# Reading the interface between a minibinder and an ASCH domain

The target, from an ASCH domain-containing protein of Nostoc linckia: MLSATNSLSNNSIKCLSLCQPNAWLIFHGSNIQSQNYSTNHKGLILIHAGKFANKRQLKQIQKTNPLTPAELPTQAIIGSAELVSCSWSDEARNGGEAYAYHWYFHQAFLWDKYIPFVAKDILFNIPFEMIKSYDINLL

The starting binder, a helical minibinder of 72 residues: QSLLEPLKKLVYGSKKLNEEKKQKVYEILEKLIEKYKEASVDVFKIGKELIEEHPELSPEEIYKKVVEEIEE

Predicted complex (target, then binder):
Amino acid sequence: MLSATNSLSNNSIKCLSLCQPNAWLIFHGSNIQSQNYSTNHKGLILIHAGKFANKRQLKQIQKTNPLTPAELPTQAIIGSAELVSCSWSDEARNGGEAYAYHWYFHQAFLWDKYIPFVAKDILFNIPFEMIKSYDINLL
Amino acid sequence: QSLLEPLKKLVYGSKKLNEEKKQKVYEILEKLIEKYKEASVDVFKIGKELIEEHPELSPEEIYKKVVEEIEE
């Protein structure tokens, strides 16, 4: 009996790179991300914080949630989540932007420590052994 | 599906932008969306806000403001 994740458990885990504060928000109040790209992947996914930020959005979040850190991690894998669905929407809904693919996440878990990493793509594979080498508990 | 058709509608359909600068504004935002792939939705959103709130900005000023918001 072949596992539905057999090709994905080829000793790797999918990882999504997001600009800040979008990467942080997955773990702090948002189940949804708006992207110009889609995926057929579902299940376990790692969240990478890229090198870019939306400064206007960060300032707005800091005003409304003063516990938001002044500096957010960048160029690092910071946690995991379950990717539930990904679909295009012409409308803003559920916190997602209009004219974007809405990626829905569950069970987001921010790690106590993160893995410095420079991503070359938006969605890529991370060797499972790399995660194990950092002694990170994948839930 | 992609942001490019909505971007065309946003820019060329704007009642606030001067007609003469619409093509340059579209080209600049298209280029920025492609450049900042992980932040392309953010670039679109920033561009929309600039066009709606500050239609007097030149295309070059729009470019600079988007880059400042994303990088610095």

The site includes an aromatic patch on the target's strands (W88, Y99 and Y101), a polar stretch from S34 to Y37, and a loop bearing F52 that leads into a helix carrying K55 and R56. All structures and outcomes here were computed, and none was measured. Each candidate was built from the best design at the time, called the reference, and compared with it. The first reference was the starting binder.

## 1. V41L

The binder's V41, in helix 3, nestled against the target's S34, Q35 and E97. Leucine was computed to be strongly unfavorable, and the complex could no longer be modelled with confidence. It reaches farther than valine and branches later, so it may have overfilled a snug space.

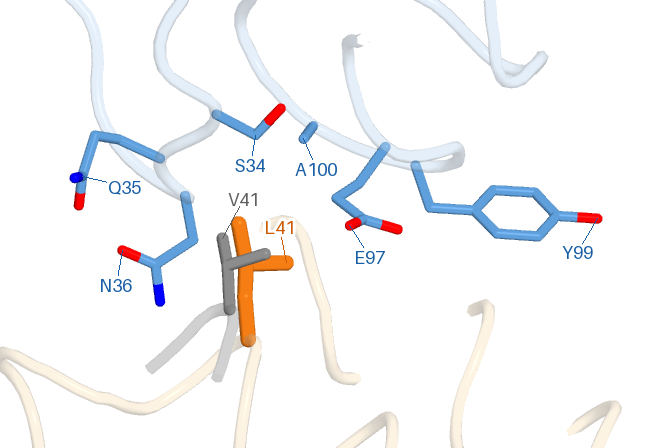
V41L beside target S34, Q35 and E97, with the old side chain gray, the new one orange and target residues blue. Dashes in these pictures mark polar contacts in a single prediction; the discussion ignores those that don't recur across predictions.

## 2. D42K

Next along helix 3, D42 hydrogen-bonded to the target's N22 and N54. This substitution was computed to be very unfavorable and left no reliable binding arrangement. A short carboxylate can accept hydrogen bonds from asparagine amides, whereas lysine's long, positively charged side chain can only donate them.

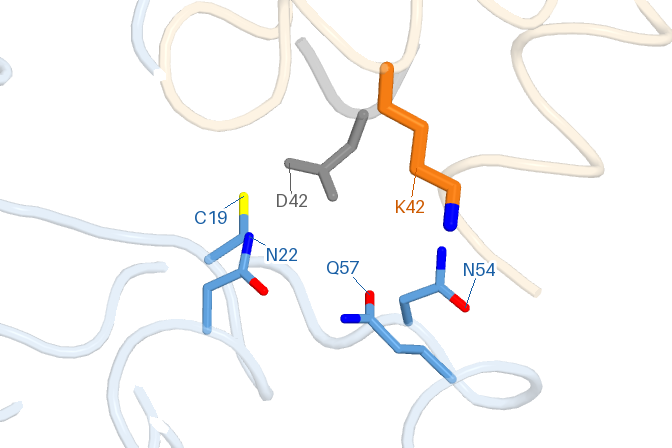
D42K with target C19, N22, N54 and Q57.

## 3. L3R/S40N

L3, in helix 1, lay against target N36 and Y99 and hydrogen-bonded to N36 through its backbone. S40, in helix 3, only grazed target N36 and Y37. Together the substitutions were computed to be highly unfavorable.

N40 formed hydrogen bonds to Q35 and the N36 backbone, but R3 kept only its packing against N36. Farther away, binder E69 and I70 lost hydrogen bonds to the target's backbone. The new polar contacts apparently did not offset these losses, though neither substitution can be singled out.

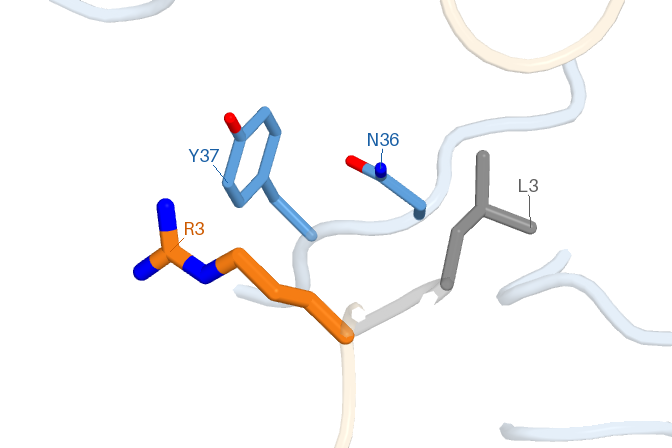
L3R near target N36 and Y37, with the old binder overlaid on the new pose.

## 4. E49M

E49, in helix 3, formed a salt bridge with target R56. Methionine was computed to be roughly neutral, and the reference stayed. M49 merely brushed R56, so the bridge seems dispensable, perhaps because binder E69 also paired with that arginine.

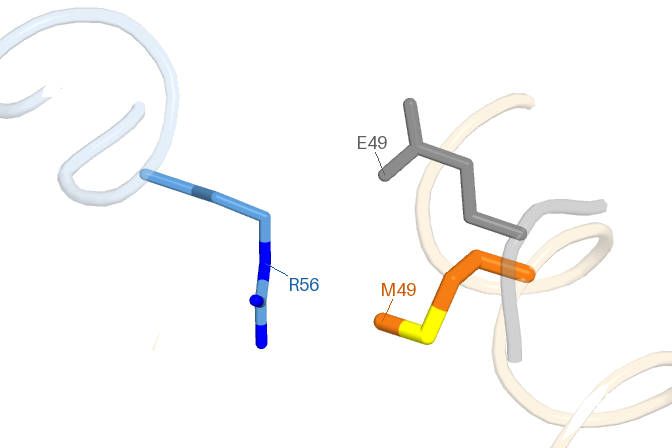
E49M beside target R56.

## 5. P6L

P6, in helix 1, rested on target Y99. The computed effect of leucine was sharply unfavorable. L6 still met Y99, and although binder K37 lost touch with target Y37, the contacts hardly explain so large a drop. Proline's rigid ring may help shape the start of the helix.

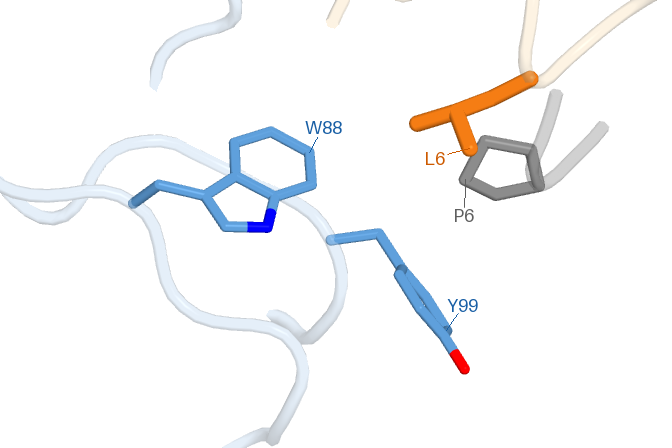
P6L with target W88 and Y99.

## 6. E38K/V41I

E38, in the loop before helix 3, leaned on target F52, while V41 sat against S34, Q35 and E97. The pair was computed to be strongly unfavorable, with no dependable placement of the binder. Isoleucine is larger than valine, as leucine was, but the accompanying charge reversal could equally have been responsible.

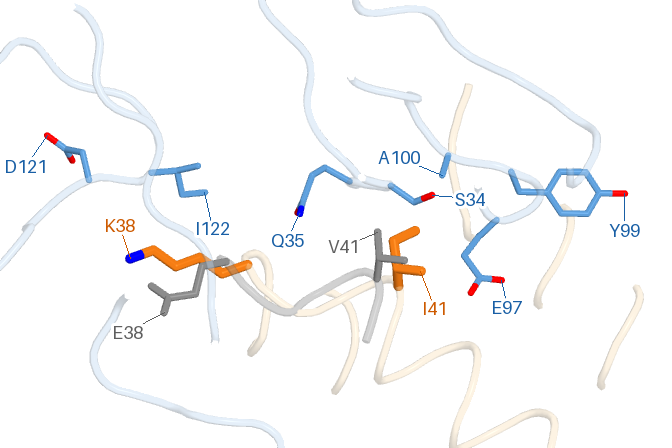
E38K/V41I among target S34, Q35, E97, D121 and I122.

## 7. E38A/E72K

Here E38 was changed along with the binder's last residue. E38 touched target F52, and E72 made only glancing contact with K55. This candidate was computed to be unfavorable.

A38 gave up F52 and only skimmed residues such as C19 and I122. K72 made a backbone hydrogen bond to K55, and binder E53 gained a salt bridge with R56, while K37 left target Y37. Alanine may be too short here, or an added positive charge near K55 may be unwelcome.

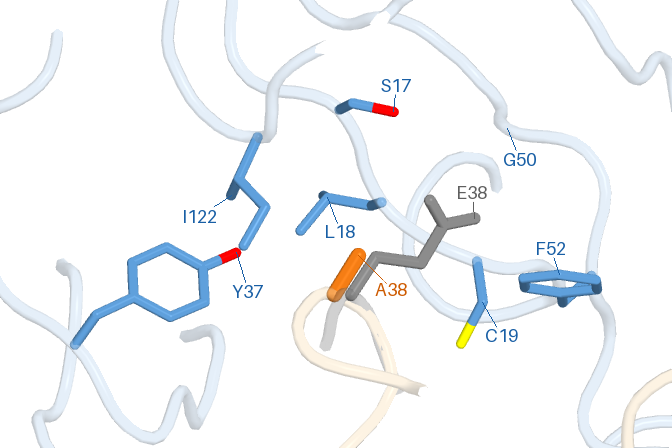
E38A with target C19, Y37, F52 and I122.

## 8. I70T

I70, at the end of helix 4, pressed against target F52 and shared a backbone hydrogen bond with A53. With threonine, the computed result was severely unfavorable and the binder's position became uncertain. Threonine keeps isoleucine's branching but is smaller and polar, which suggests that F52 needs a substantial hydrophobic partner here.

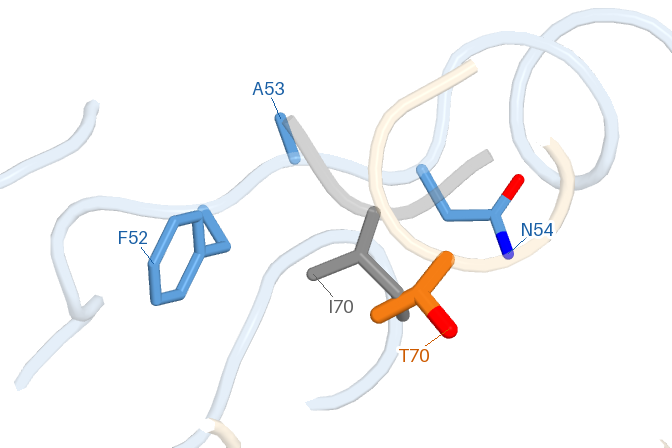
I70T beside target F52, A53 and N54.

## 9. A39V

A39, in the loop before helix 3, was tucked against target C19. Valine was computed to be unfavorable. It kept C19 and also reached F52, and binder E38 picked up I122, but K37 lost Y37 and E69 lost its salt bridge to R56. The extra bulk may have nudged the binder away from contacts elsewhere.

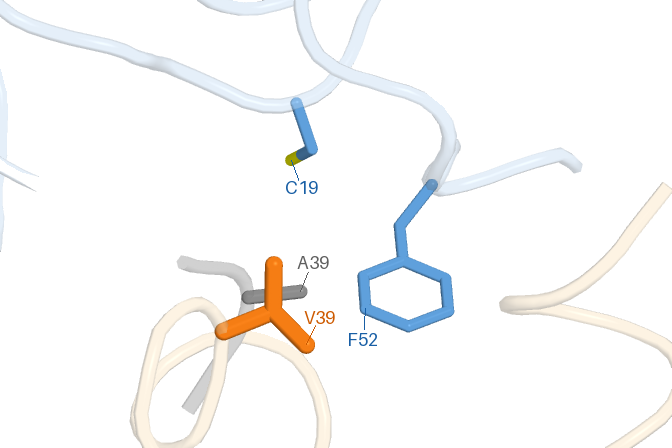
A39V with target C19 and F52.

## 10. D42Q/Y63E

D42 hydrogen-bonded to target N22 and N54, whereas Y63, in helix 4, had no consistent contact with the target. The calculation rated the combination unfavorable.

Q42 only grazed N22 and Q57, and E63 stayed clear of the interface. Binder A39 also lost C19, and E69 lost its hydrogen bonds to the K55 and R56 backbones. As with lysine, a longer side chain without the negative charge seems a poor substitute for D42, although Y63E could have disturbed the binder's fold.

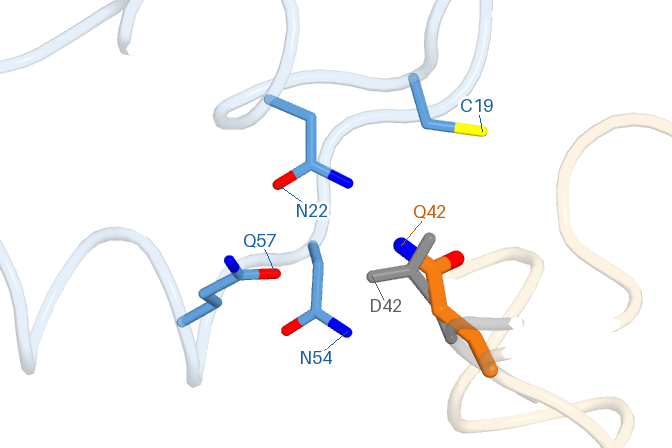
D42Q near target C19, N22, N54 and Q57.

## 11. S2I

S2, in the N-terminal loop, lightly touched target N36 and W88. Isoleucine there was computed to be unfavorable. I2 packed against W88 and Y101, but binder Q1 lost its own packing with W88, and L3 lost its backbone hydrogen bond to N36, which now bonded to Q1 and S40. The larger side chain seems to have won its contacts at its neighbors' expense.

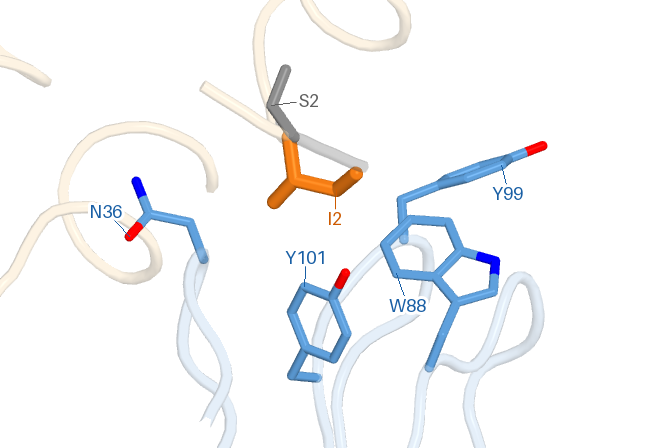
S2I with target N36, W88, Y99 and Y101.

## 12. E38M/E69D

E38 lay against target F52. E69, in helix 4, shared a backbone hydrogen bond with K55 and engaged R56 through packing, a salt bridge and a hydrogen bond to its backbone. The computed outcome was unfavorable.

M38 turned toward target K120, D121 and I122, and D69 kept only the bond to K55. Binder A39 traded C19 for F52, and L3 lost its hydrogen bond to N36. Aspartate was probably too short to hold R56, though its effect cannot be separated from the methionine's.

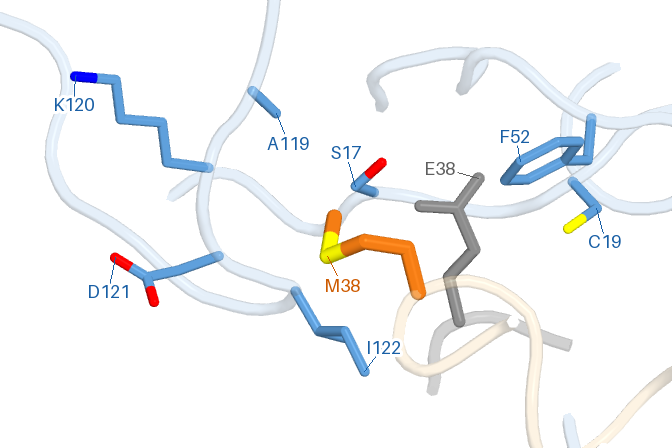
E38M among target C19, F52, K120, D121 and I122.

## 13. E38K/E69D

This candidate also altered E38, beside target F52, and E69, beside K55 and R56. It was computed to be strongly unfavorable, and no trustworthy complex emerged. It differed from the previous candidate only at position 38, so lysine suited that spot less than methionine did, at least alongside D69. A positive charge may fit poorly so near the target's K51 and K120.

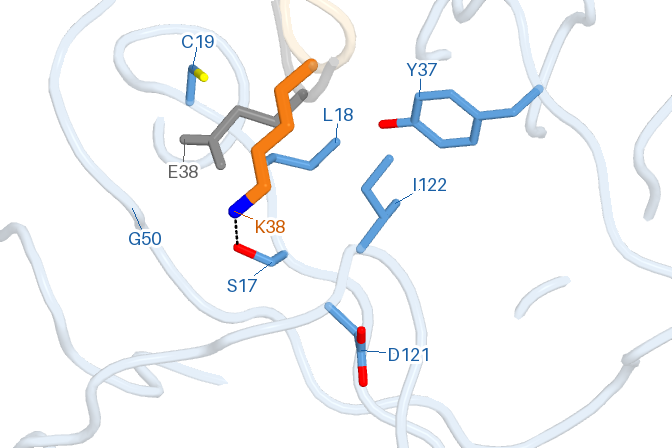
E38K with target C19, Y37, D121 and I122.

## 14. F44N

F44, in helix 3, made no lasting contact with the target. Asparagine was computed to be very unfavorable. N44 hydrogen-bonded to target N36, but the binder's N-terminal region rearranged: P6 moved from Y99 to N36 and W88, Q1 lost its packing with W88, and L3 lost its hydrogen bond to N36. The phenylalanine probably supported helix 1 from within the binder.

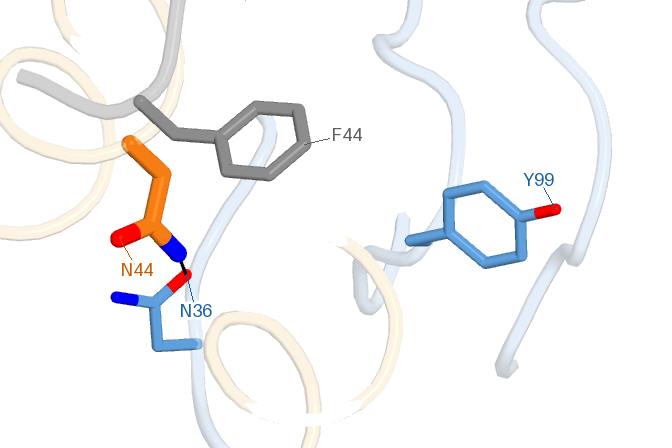
F44N beside target N36 and Y99.

## 15. Q1Y/K45Y

Q1 lay against target W88 and hydrogen-bonded to it. K45, in helix 3, packed against E97 and formed a salt bridge with it. The two tyrosines were computed to be unfavorable.

The binder adopted a different pose, with Y1 just brushing target D121. Y45 sat against L18 and C19 and hydrogen-bonded to Y37 and the S17 backbone. Because the whole binder moved, these contacts say little about either tyrosine in the original arrangement.

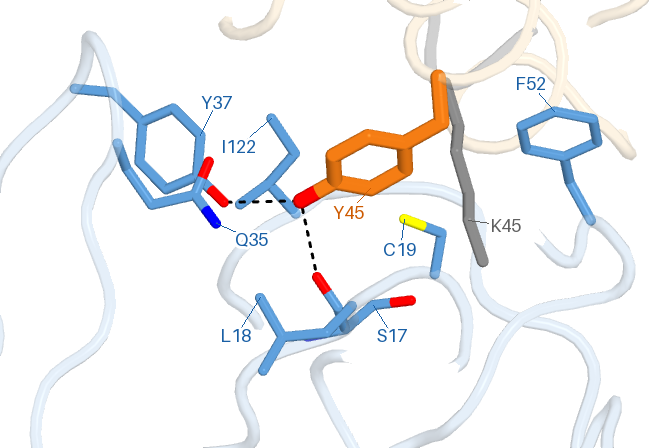
K45Y near target S17, L18, C19 and Y37, with the old binder overlaid on the new pose.

## 16. Q1P

Here only Q1 changed, the residue that packed against and hydrogen-bonded to target W88. Proline was computed to be favorable, and this candidate became the reference. P1 lost the hydrogen bond to W88 but kept the packing, and its backbone bonded to Y101. Its compact ring likely sits well against the tryptophan and may steady the end of the chain.

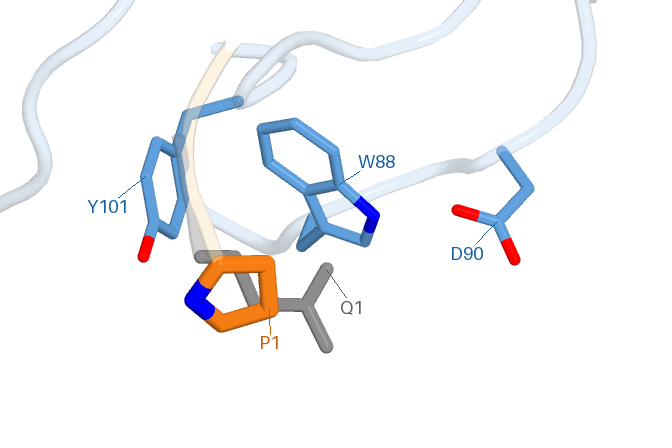
Q1P with target W88, D90 and Y101.

## 17. S2T/E72V

S2 grazed target N36 and W88, and at the opposite end E72 grazed K55. Computed against the P1 reference, the pair was favorable, and both substitutions were carried forward.

T2 kept serine's light contacts, without the packing against W88 and Y101 seen with isoleucine. V72 settled against F52 and A53. That added hydrophobic contact is a plausible source of the gain, but neither substitution was tested alone.

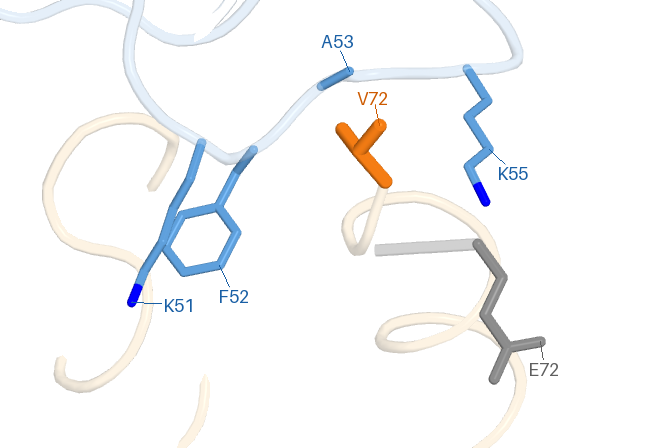
E72V near target K51, F52, A53 and K55, with the old binder overlaid on the new pose.

## 18. K45Y

In the reference, now carrying P1, T2 and V72, K45 still packed against and salt-bridged to target E97. Tyrosine was computed to be favorable and was kept.

Y45 lay against E97 and hydrogen-bonded to the A98 backbone, while binder F44 came into contact with Y99. These contacts apparently outweighed the lost salt bridge. The different pose of candidate 15 was therefore not an inevitable result of Y45, and may have reflected Y1 or the absence of the later terminal substitutions.

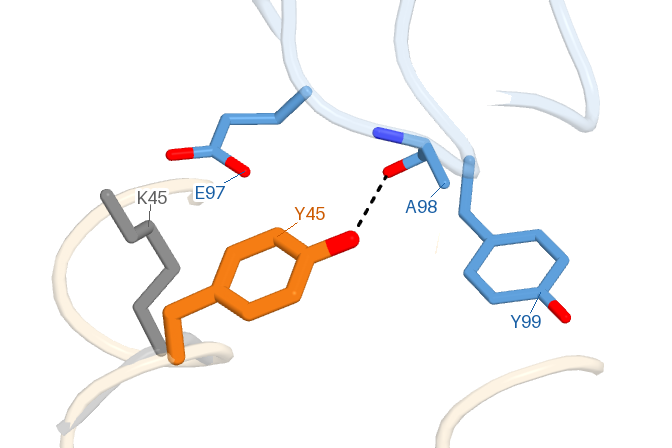
K45Y with target E97, A98 and Y99.

## What this target wants from a binder

Candidate 18, carrying Q1P/S2T/K45Y/E72V, was the best design overall. It was computed to be far more favorable than the starting binder, with a confidently predicted interface.

Its sequence: PTLLEPLKKLVYGSKKLNEEKKQKVYEILEKLIEKYKEASVDVFYIGKELIEEHPELSPEEIYKKVVEEIEV

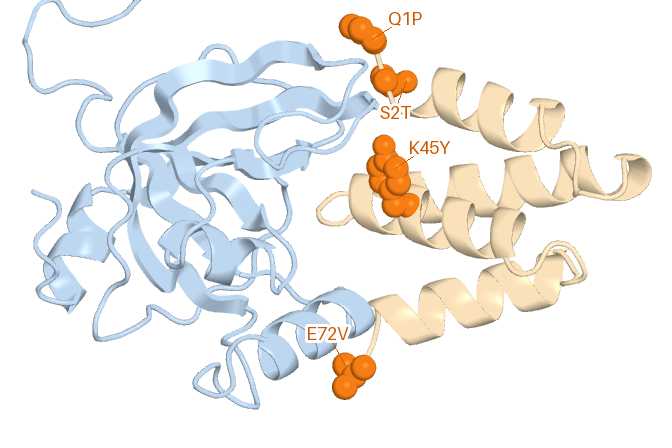
The final complex, with the target pale blue, the binder pale orange and side chains that differ from the start as orange spheres.

At the target's aromatic patch, the predictions favor compact, nonpolar partners: the binder's P1 against W88, and L3 and P6 against Y99. They favor threonine or serine over isoleucine at position 2, and an aromatic F44, which probably supports this region.

In the middle, they favor a close fit, with a small A39 against target C19, V41 against S34, Q35 and E97, and a short, acidic D42 bonding to N22 and N54. Tyrosine at 45 suits E97 and A98. Glutamate appears preferable at 38, where it finally touched L18, C19 and F52 and bonded to the K51 backbone, though it was never replaced alone.

Around target F52, the predictions favor a hydrophobic I70, backbone hydrogen bonds to A53 and K55, and probably a glutamate at 69 long enough to hold R56. Position 49 looks tolerant. The case for V72 is less certain, since its packing was not among the final model's main contacts.

The changes to avoid, by these predictions, are extra bulk at 39 or 41, lysine at 38 or 42, leucine at 6, and small polar residues at 44 or 70. New contacts tended to accompany a predicted gain only when the rest of the interface stayed in place.